Nanobody design against a Lachnospiraceae threonine/serine exporter-like protein

The target was a threonine/serine exporter-like N-terminal domain-containing protein from Lachnospiraceae.

Target sequence, possibly a single domain of the protein: MENEDKKVLDLSMEAGRILLDAGAEIFRVEETIKRIAMAFGIEKCSPFVMSTGIFLTAENEEGEMYASVKHIPIQGAKLHRIAAVNQLSREIVEGKYTIEEAEKKTGRN

Starting nanobody (VHH), numbered sequentially along the chain: EVQLVESGGGLVRAGGSLRLSCAASLRFSSSYVYLFGWFRQDPGKEREFVAAITWNGGSTSYPDSVKGRFTISKDNARNAVYLQMNNLKPEDTAVYYCAVIVTRRGTLERSAYWGQGTQVTVSS

The two are predicted to dock like this:
């Protein structure tokens, strides 16, 4: 797995983690993960989201498989965090950030 | 078609150890990626991720709450996944479930299969 592909998938997982931790619906979390990965060039991404964990399988252009898991402890709904991640997700899909810029924005949440 | 059967649960005192087993009734194929996991659930709560292992590479993942105490492993010959639980605490009390996420290479279609669960009770 190339370092850049891992960064994209880690970003996607982190965005999903923030949404899930903030109480977002599972369907929304899976959709956001896919959209962010797609925006940075990873079209083959299969998230499986549970309320306390995210499982991600992805395939890069070379056919290499990535599989990862993140644990998400539930701390109740935080609507301002959901709104912030949703806005960041829209901006990423619109192409407003490099992967490094997006990483910095998720790291402050 | 995929069946997972957990065993090894029981009652143990705090500080003790327990080993869970998950026997998988499946034929592994290079056309799929298999991600096995252990999960646990208290009554009235949602399932919590405990450990995961990739079947092909053996790469593992744990939440901080169990890291260093729990170890997931696999046995290719027995088609089995294990969870070694050391230094058990009362908060580890739960029903423990084995799961496998089966993902088809190329299309990335996925299916998740769950076992029926095995009770672990840790007394003080």
């Amino acid at each position: 797995m190339e370092n850049e592909d891992k960064k994209v998938l880690d970003l996607s997982m982190e965005a999903g983690r923030i949404l899930l931790d903030a109480g977002a619906e599972i369907f929304r979390v899976e959709e956001t993960i896919k959209r962010i990965a797609m925006a940075f060039g990873i079209e083959k991404c299969s998230p499986f989201v549970m309320s306390t964990g995210i499982f991600l399988t992805a395939e890069n252009e070379e056919g290499e498989m990535y599989a990862s898991v993140k644990h998400i402890p539930i701390q109740g709904a935080k609507l301002h965090r959901i709104a912030a991640v949703n806005q960041l997700s829209r901006e990423i899909v619109e192409g407003k950030y490099t992967i490094e810029e997006a990483e910095k924005k998720t790291g402050r949440n | 078609e995929v069946q997972l059967v957990e065993s090894g649960g029981g009652l143990v005192r705090a500080g003790g150890s327990l080993r869970l087993s998950c026997a998988a009734s499946l034929r592994f194929s290079s056309s799929y990626v298999y991600l096995f996991g252990w999960f646990r659930q208290d009554p009235g709560k949602e399932r919590e991720f405990v450990a995961a292992i990739t079947w092909n590479g053996g790469s593992t993942s744990y939440p901080d709450s169990v890291k260093g105490r729990f170890t997931i492993s696999k046995d290719n010959a027995r088609n089995a996944v294990y969870l070694q639980m050391n230094n058990l605490k009362p908060e580890d009390t739960a029903v423990y479930y084995c799961a496998v996420i089966v993902t088809r290479r190329g299309t990335l279609e996925r299916s998740a299969y769950w076992g029926q669960g095995t009770q672990v009770t840790v007394s003080s």

All structures were predicted, and every effect on binding was computed from those models rather than measured.

The first mutant carried L108M in CDR3 of the nanobody, and the modelled interface improved. L108 had lain against K44, C45 and S46 on a target strand, with a backbone hydrogen bond to S46. Methionine kept that bond and the contacts with K44 and S46, gave up C45, and reached target T57, A58 and M65. Its longer, unbranched side chain probably spread across the neighbouring strands more easily than leucine could. This mutant became the parent sequence.

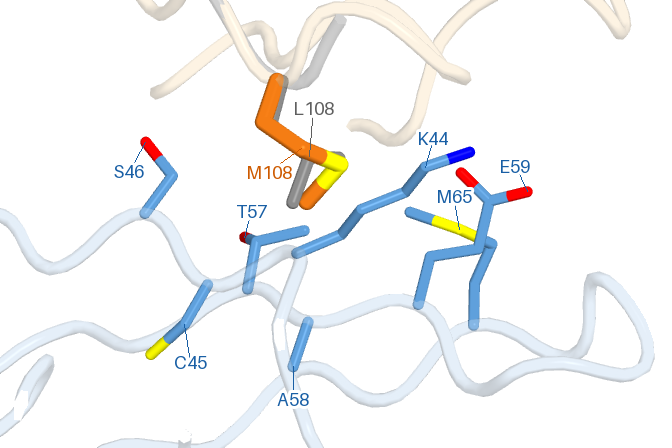
L108M beside target K44, C45, S46, T57, A58, E59 and M65, with the old side chain in gray, the new one in orange and target residues in blue. The close-ups each come from a single predicted structure, whose polar contacts are dashed; the description keeps to bonds found in a majority of the models.

G106V, in the same loop, was predicted to destabilize the complex. The glycine backbone had formed a hydrogen bond with target E59, whereas valine made no lasting contact with the target. Nearby, the nanobody's M108 regained target C45 but lost A58 and M65. Glycine can adopt backbone angles that are unfavourable for a β-branched residue, so valine may have changed the turn that presented both positions to the target. G106 was retained.

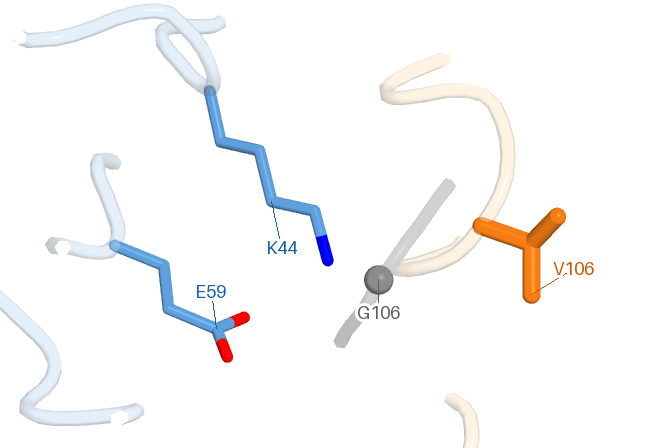
G106V with target K44 and E59.

Combining I101Y + G106E in CDR3 gave a large predicted loss. In the parent sequence, I101 rested against target F48 and F55 while G106 bonded to target E59. The mutant could not be placed reliably on the target, so its contacts were unknown. Tyrosine may have been too bulky for the space by the two phenylalanines, and glutamate may have been repelled by E59, but the two effects could not be separated. Neither substitution was kept.

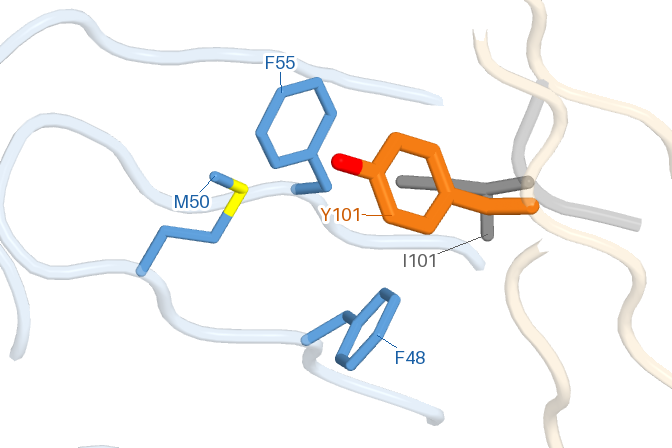
I101Y with target F48, M50 and F55.

With T103N alone, also in CDR3, the modelled interface deteriorated sharply. T103 had sat against target T57, and the asparagine mutant had no dependable binding mode. The two side chains are similar in size, but asparagine replaces a branched methyl and hydroxyl with a more polar amide. The result suggested that the close fit at T57 depended on threonine's shape or partly nonpolar surface, and T103 stayed.

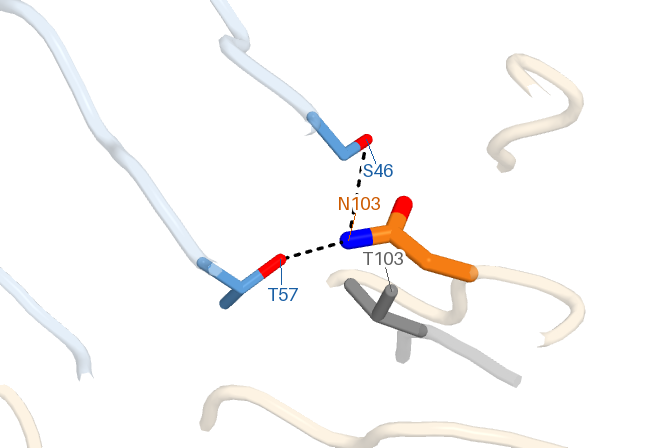
T103N with target S46 and T57.

V33S + A112V, in CDR1 and CDR3 respectively, was predicted to stabilize the complex substantially. V33 had touched target T57 and M65, while serine touched only M65. Position 112 met target F48 both before and after, with valine presumably offering the ring more nonpolar surface than alanine. Elsewhere, the nanobody's M108 picked up target C45, its T54 left target A67, and its S61 lost a hydrogen bond to the backbone of target V69. The gain therefore came despite some lost contacts, and this mutant alone did not show how much each substitution contributed. Both were carried forward with M108 as the new parent sequence.

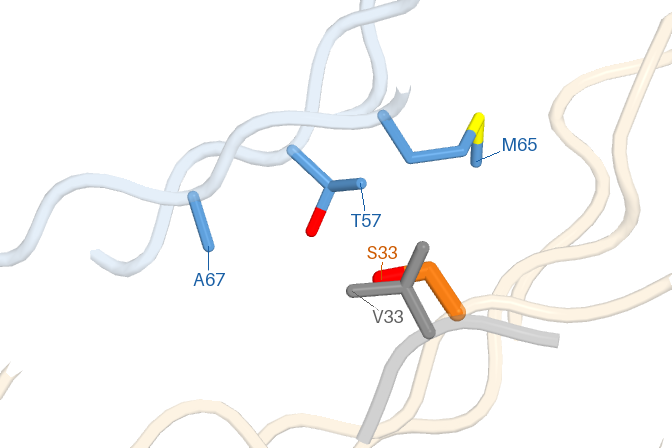
V33S with target T57, M65 and A67.

The CDR3 substitution S111T was predicted to be tolerated, leaving the interface about as it was. Neither serine nor threonine made a persistent contact with the target, so the added methyl group apparently had nothing to engage. The parent sequence kept S111.

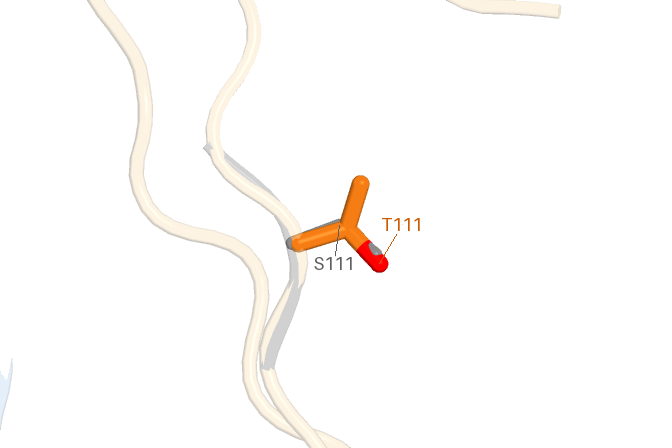
S111T, with no target residue close enough to be drawn.

Reverting position 33 with S33V, while V112 stayed in place, produced a predicted loss. Valine restored the contact with target T57 alongside M65, and the nanobody's T54 returned to target A67. This mutant isolated position 33 and showed that serine had contributed to the earlier gain. The contacts did not explain why, since valine touched more of the target. A small polar side chain may simply have let the loops settle better over M65, and S33 was retained.

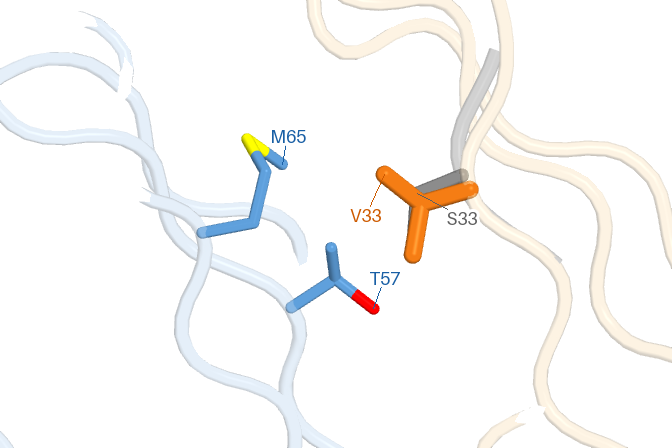
S33V with target T57 and M65.

L35A, in CDR1, was predicted to be severely damaging. Leucine had bridged target F55, A67 and V69, but alanine reached only F55, and the nanobody shifted on the target. In the framework, F39 lost target F55, and F49 lost both target H71 and its backbone hydrogen bond to target T52. New contacts from the nanobody's E48 to target H71, including a hydrogen bond, and from its F49 to target F48 did not compensate. L35 appeared to fill a hydrophobic patch that held the surrounding framework in position, and it was left unchanged.

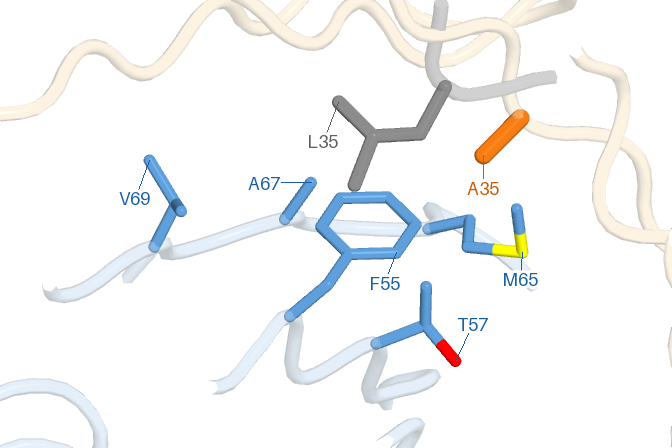
L35A with target F55, T57, M65, A67 and V69.

A large predicted loss followed S33R. Arginine touched target M65, just as serine had, and formed no salt bridge with the nearby target E59. The contacts alone did not account for the size of the loss. A long charged side chain may have been costly to accommodate without a partner, which would fit with serine also being preferred to the larger valine. The substitution was dropped.

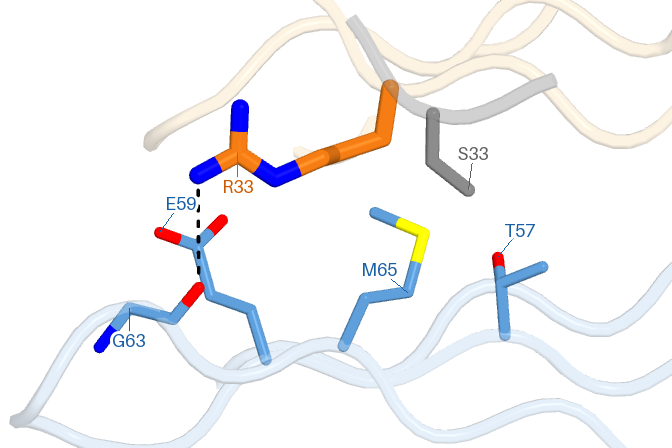
S33R with target T57, E59, G63 and M65.

The modelled interface deteriorated with S61V in CDR2. Both serine and valine lay against target V69, and the only contact gained was between the nanobody's T54 and target A67. Pairing valine with valine might have been expected to add hydrophobic burial, and the contacts offered no clear reason for the loss. Serine's small size or its hydroxyl may have suited a position so near the target backbone, to which it had hydrogen bonded in the starting design. S61 remained.

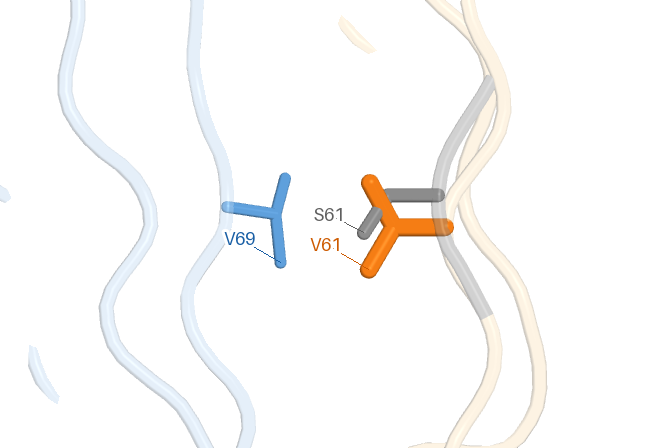
S61V with target V69.

V102I + R110K, both in CDR3, made no appreciable difference to the modelled interface. Position 102 had no consistent target contact as either valine or isoleucine. R110 had formed a salt bridge with E30 on a target helix, hydrogen bonded to the backbone of target P47 and lain against target F48. Lysine lost the salt bridge but kept the other interactions and also rested against P47. The salt bridge thus seemed dispensable in this background, although an offsetting effect of I102 could not be excluded. The parent sequence was unchanged.

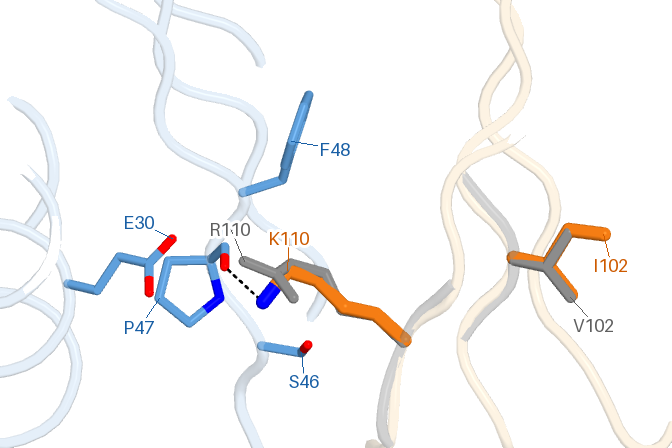
V102I + R110K with target E30, S46, P47 and F48.

I101Y + R105I, another CDR3 pair, was predicted to destabilize the complex severely. The model gave no trustworthy arrangement to compare with the parent sequence, in which I101 met target F48 and F55, and R105 lay along target M65 and hydrogen bonded to the backbone of target G63. An isoleucine side chain could not have supplied that bond. Both mutants containing Y101 had now fared very poorly, which cast suspicion on the tyrosine, but each had also changed another contact residue. I101 and R105 were retained.

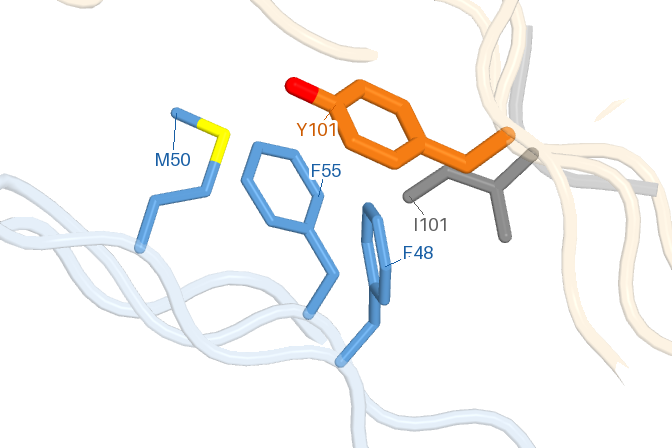
I101Y with target F48, M50 and F55.

When S33V + R110K were combined, the modelled interface deteriorated markedly. Each residue behaved as it had before: V33 touched target T57 and M65, and K110 held target P47 and F48 without the salt bridge to E30. The loss was larger than that from S33V alone, suggesting that lysine carried a cost here that had not been apparent alongside S33 and I102. Neither substitution was adopted.

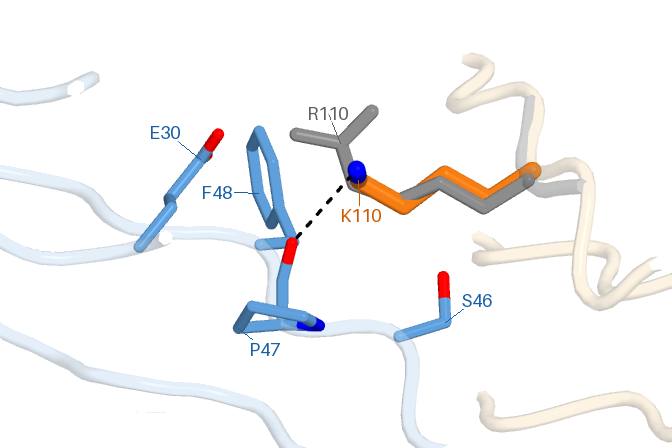
R110K with target E30, S46, P47 and F48.

S33A + T103S, which trimmed one side chain in CDR1 and one in CDR3, was predicted to be highly damaging. Where serine had rested on target M65, A33 only grazed T57 and M65. S103 gained a hydrogen bond to target T57 and stayed against it, but lost the contact that T103 made with M65 in the parent sequence. The nanobody's M108 also lost target E59, while its T54 gained target A67. Thinner coverage of M65 was a plausible cause, although the loss could not be assigned to either substitution. Both were discarded.

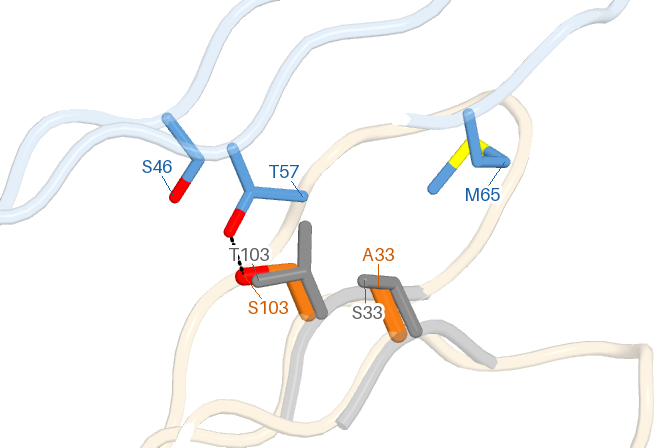
S33A + T103S with target S46, T57 and M65.

A large predicted loss also came from L35S + S61R, in CDR1 and CDR2, and the mutant's placement on the target was too uncertain to interpret. In the parent sequence, L35 covered target F55, A67 and V69, and S61 also met V69. Serine at 35 would have removed much the same hydrophobic bulk as alanine had, while arginine at 61 might have crowded V69 or been repelled by target K70. Either could have been responsible, and neither was kept.

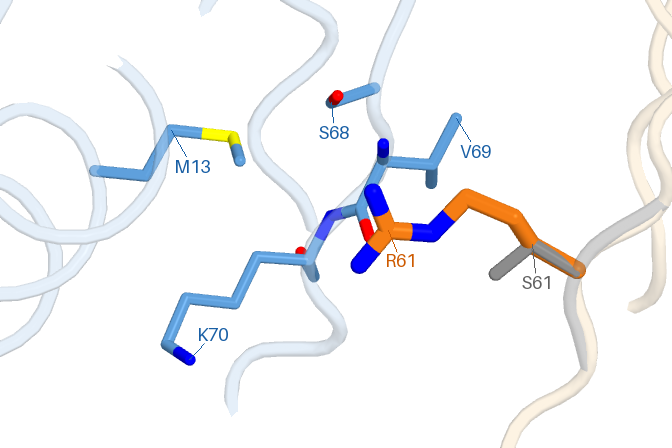
S61R, with the mutant laid onto the parent's pose, beside target M13, S68, V69 and K70.

S61T + R110E was predicted to destabilize the complex strongly, and no credible docked structure emerged. Threonine introduced a β-branch next to target V69, as valine had done. Glutamate put a negative charge where arginine had paired with target E30, and its side chain could not donate the hydrogen bond to the backbone of P47. Charge reversal was a likely contributor, though it was not tested alone. The parent sequence was retained.

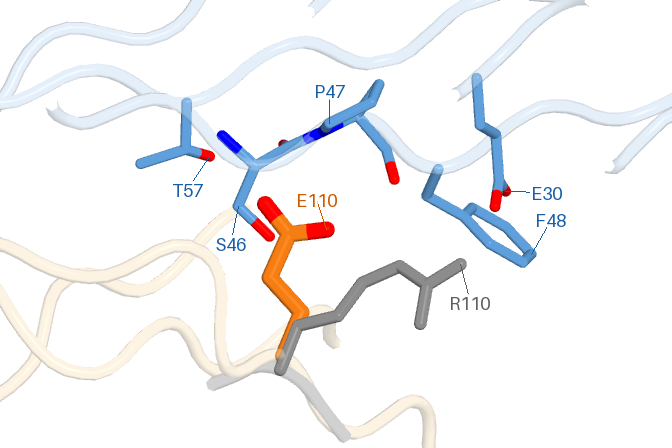
R110E, with the mutant laid onto the parent's pose, beside target E30, S46, P47, F48 and T57.

The best design overall was V33S + L108M + A112V. It represented a large predicted gain over the starting nanobody, and its interface was modelled with moderate confidence.

Final sequence: EVQLVESGGGLVRAGGSLRLSCAASLRFSSSYSYLFGWFRQDPGKEREFVAAITWNGGSTSYPDSVKGRFTISKDNARNAVYLQMNNLKPEDTAVYYCAVIVTRRGTMERSVYWGQGTQVTVSS

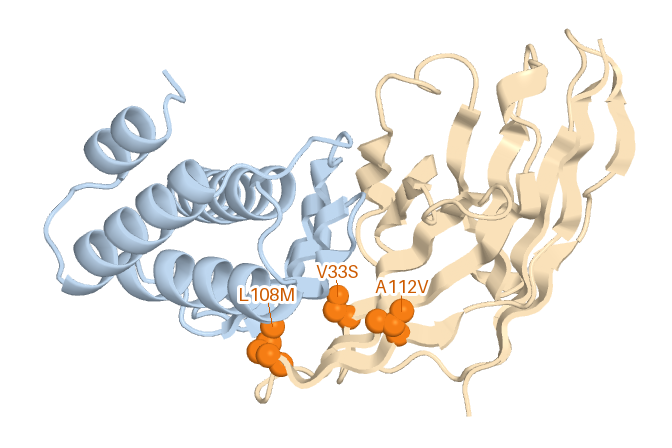
The whole final complex, with the target in pale blue, the nanobody in pale orange and the side chains that differ from the start as orange spheres.

Overall, the predictions favored a binder that covered the target's exposed strands with well-fitted nonpolar side chains. The nanobody's L35 was needed over target F55, A67 and V69, and methionine was preferred to leucine at 108, reaching from target K44 and S46 across to T57 and M65. The nanobody's I101 and V112 met target F48, although neither was assessed by a single substitution. Framework residues F39, F49, P63 and W114, which were never varied, covered target M50, F55, V69 and H71 between them, with hydrogen bonds from the framework to target S51 and T52.

Around that core, the models favored serine at binder positions 33 and 61, threonine at 103 against target T57 and M65, and glycine at 106 for its backbone bond to target E59. Arginine was the safest choice at 110, facing target E30, P47 and F48, since lysine was tolerated in only one of two backgrounds. The predictions argued against shrinking L35, enlarging S33, S61 or G106, and placing an amide at 103. On the weaker evidence of paired substitutions, they also argued against tyrosine at 101 and a negative charge at 106 or 110, beside the target's glutamates.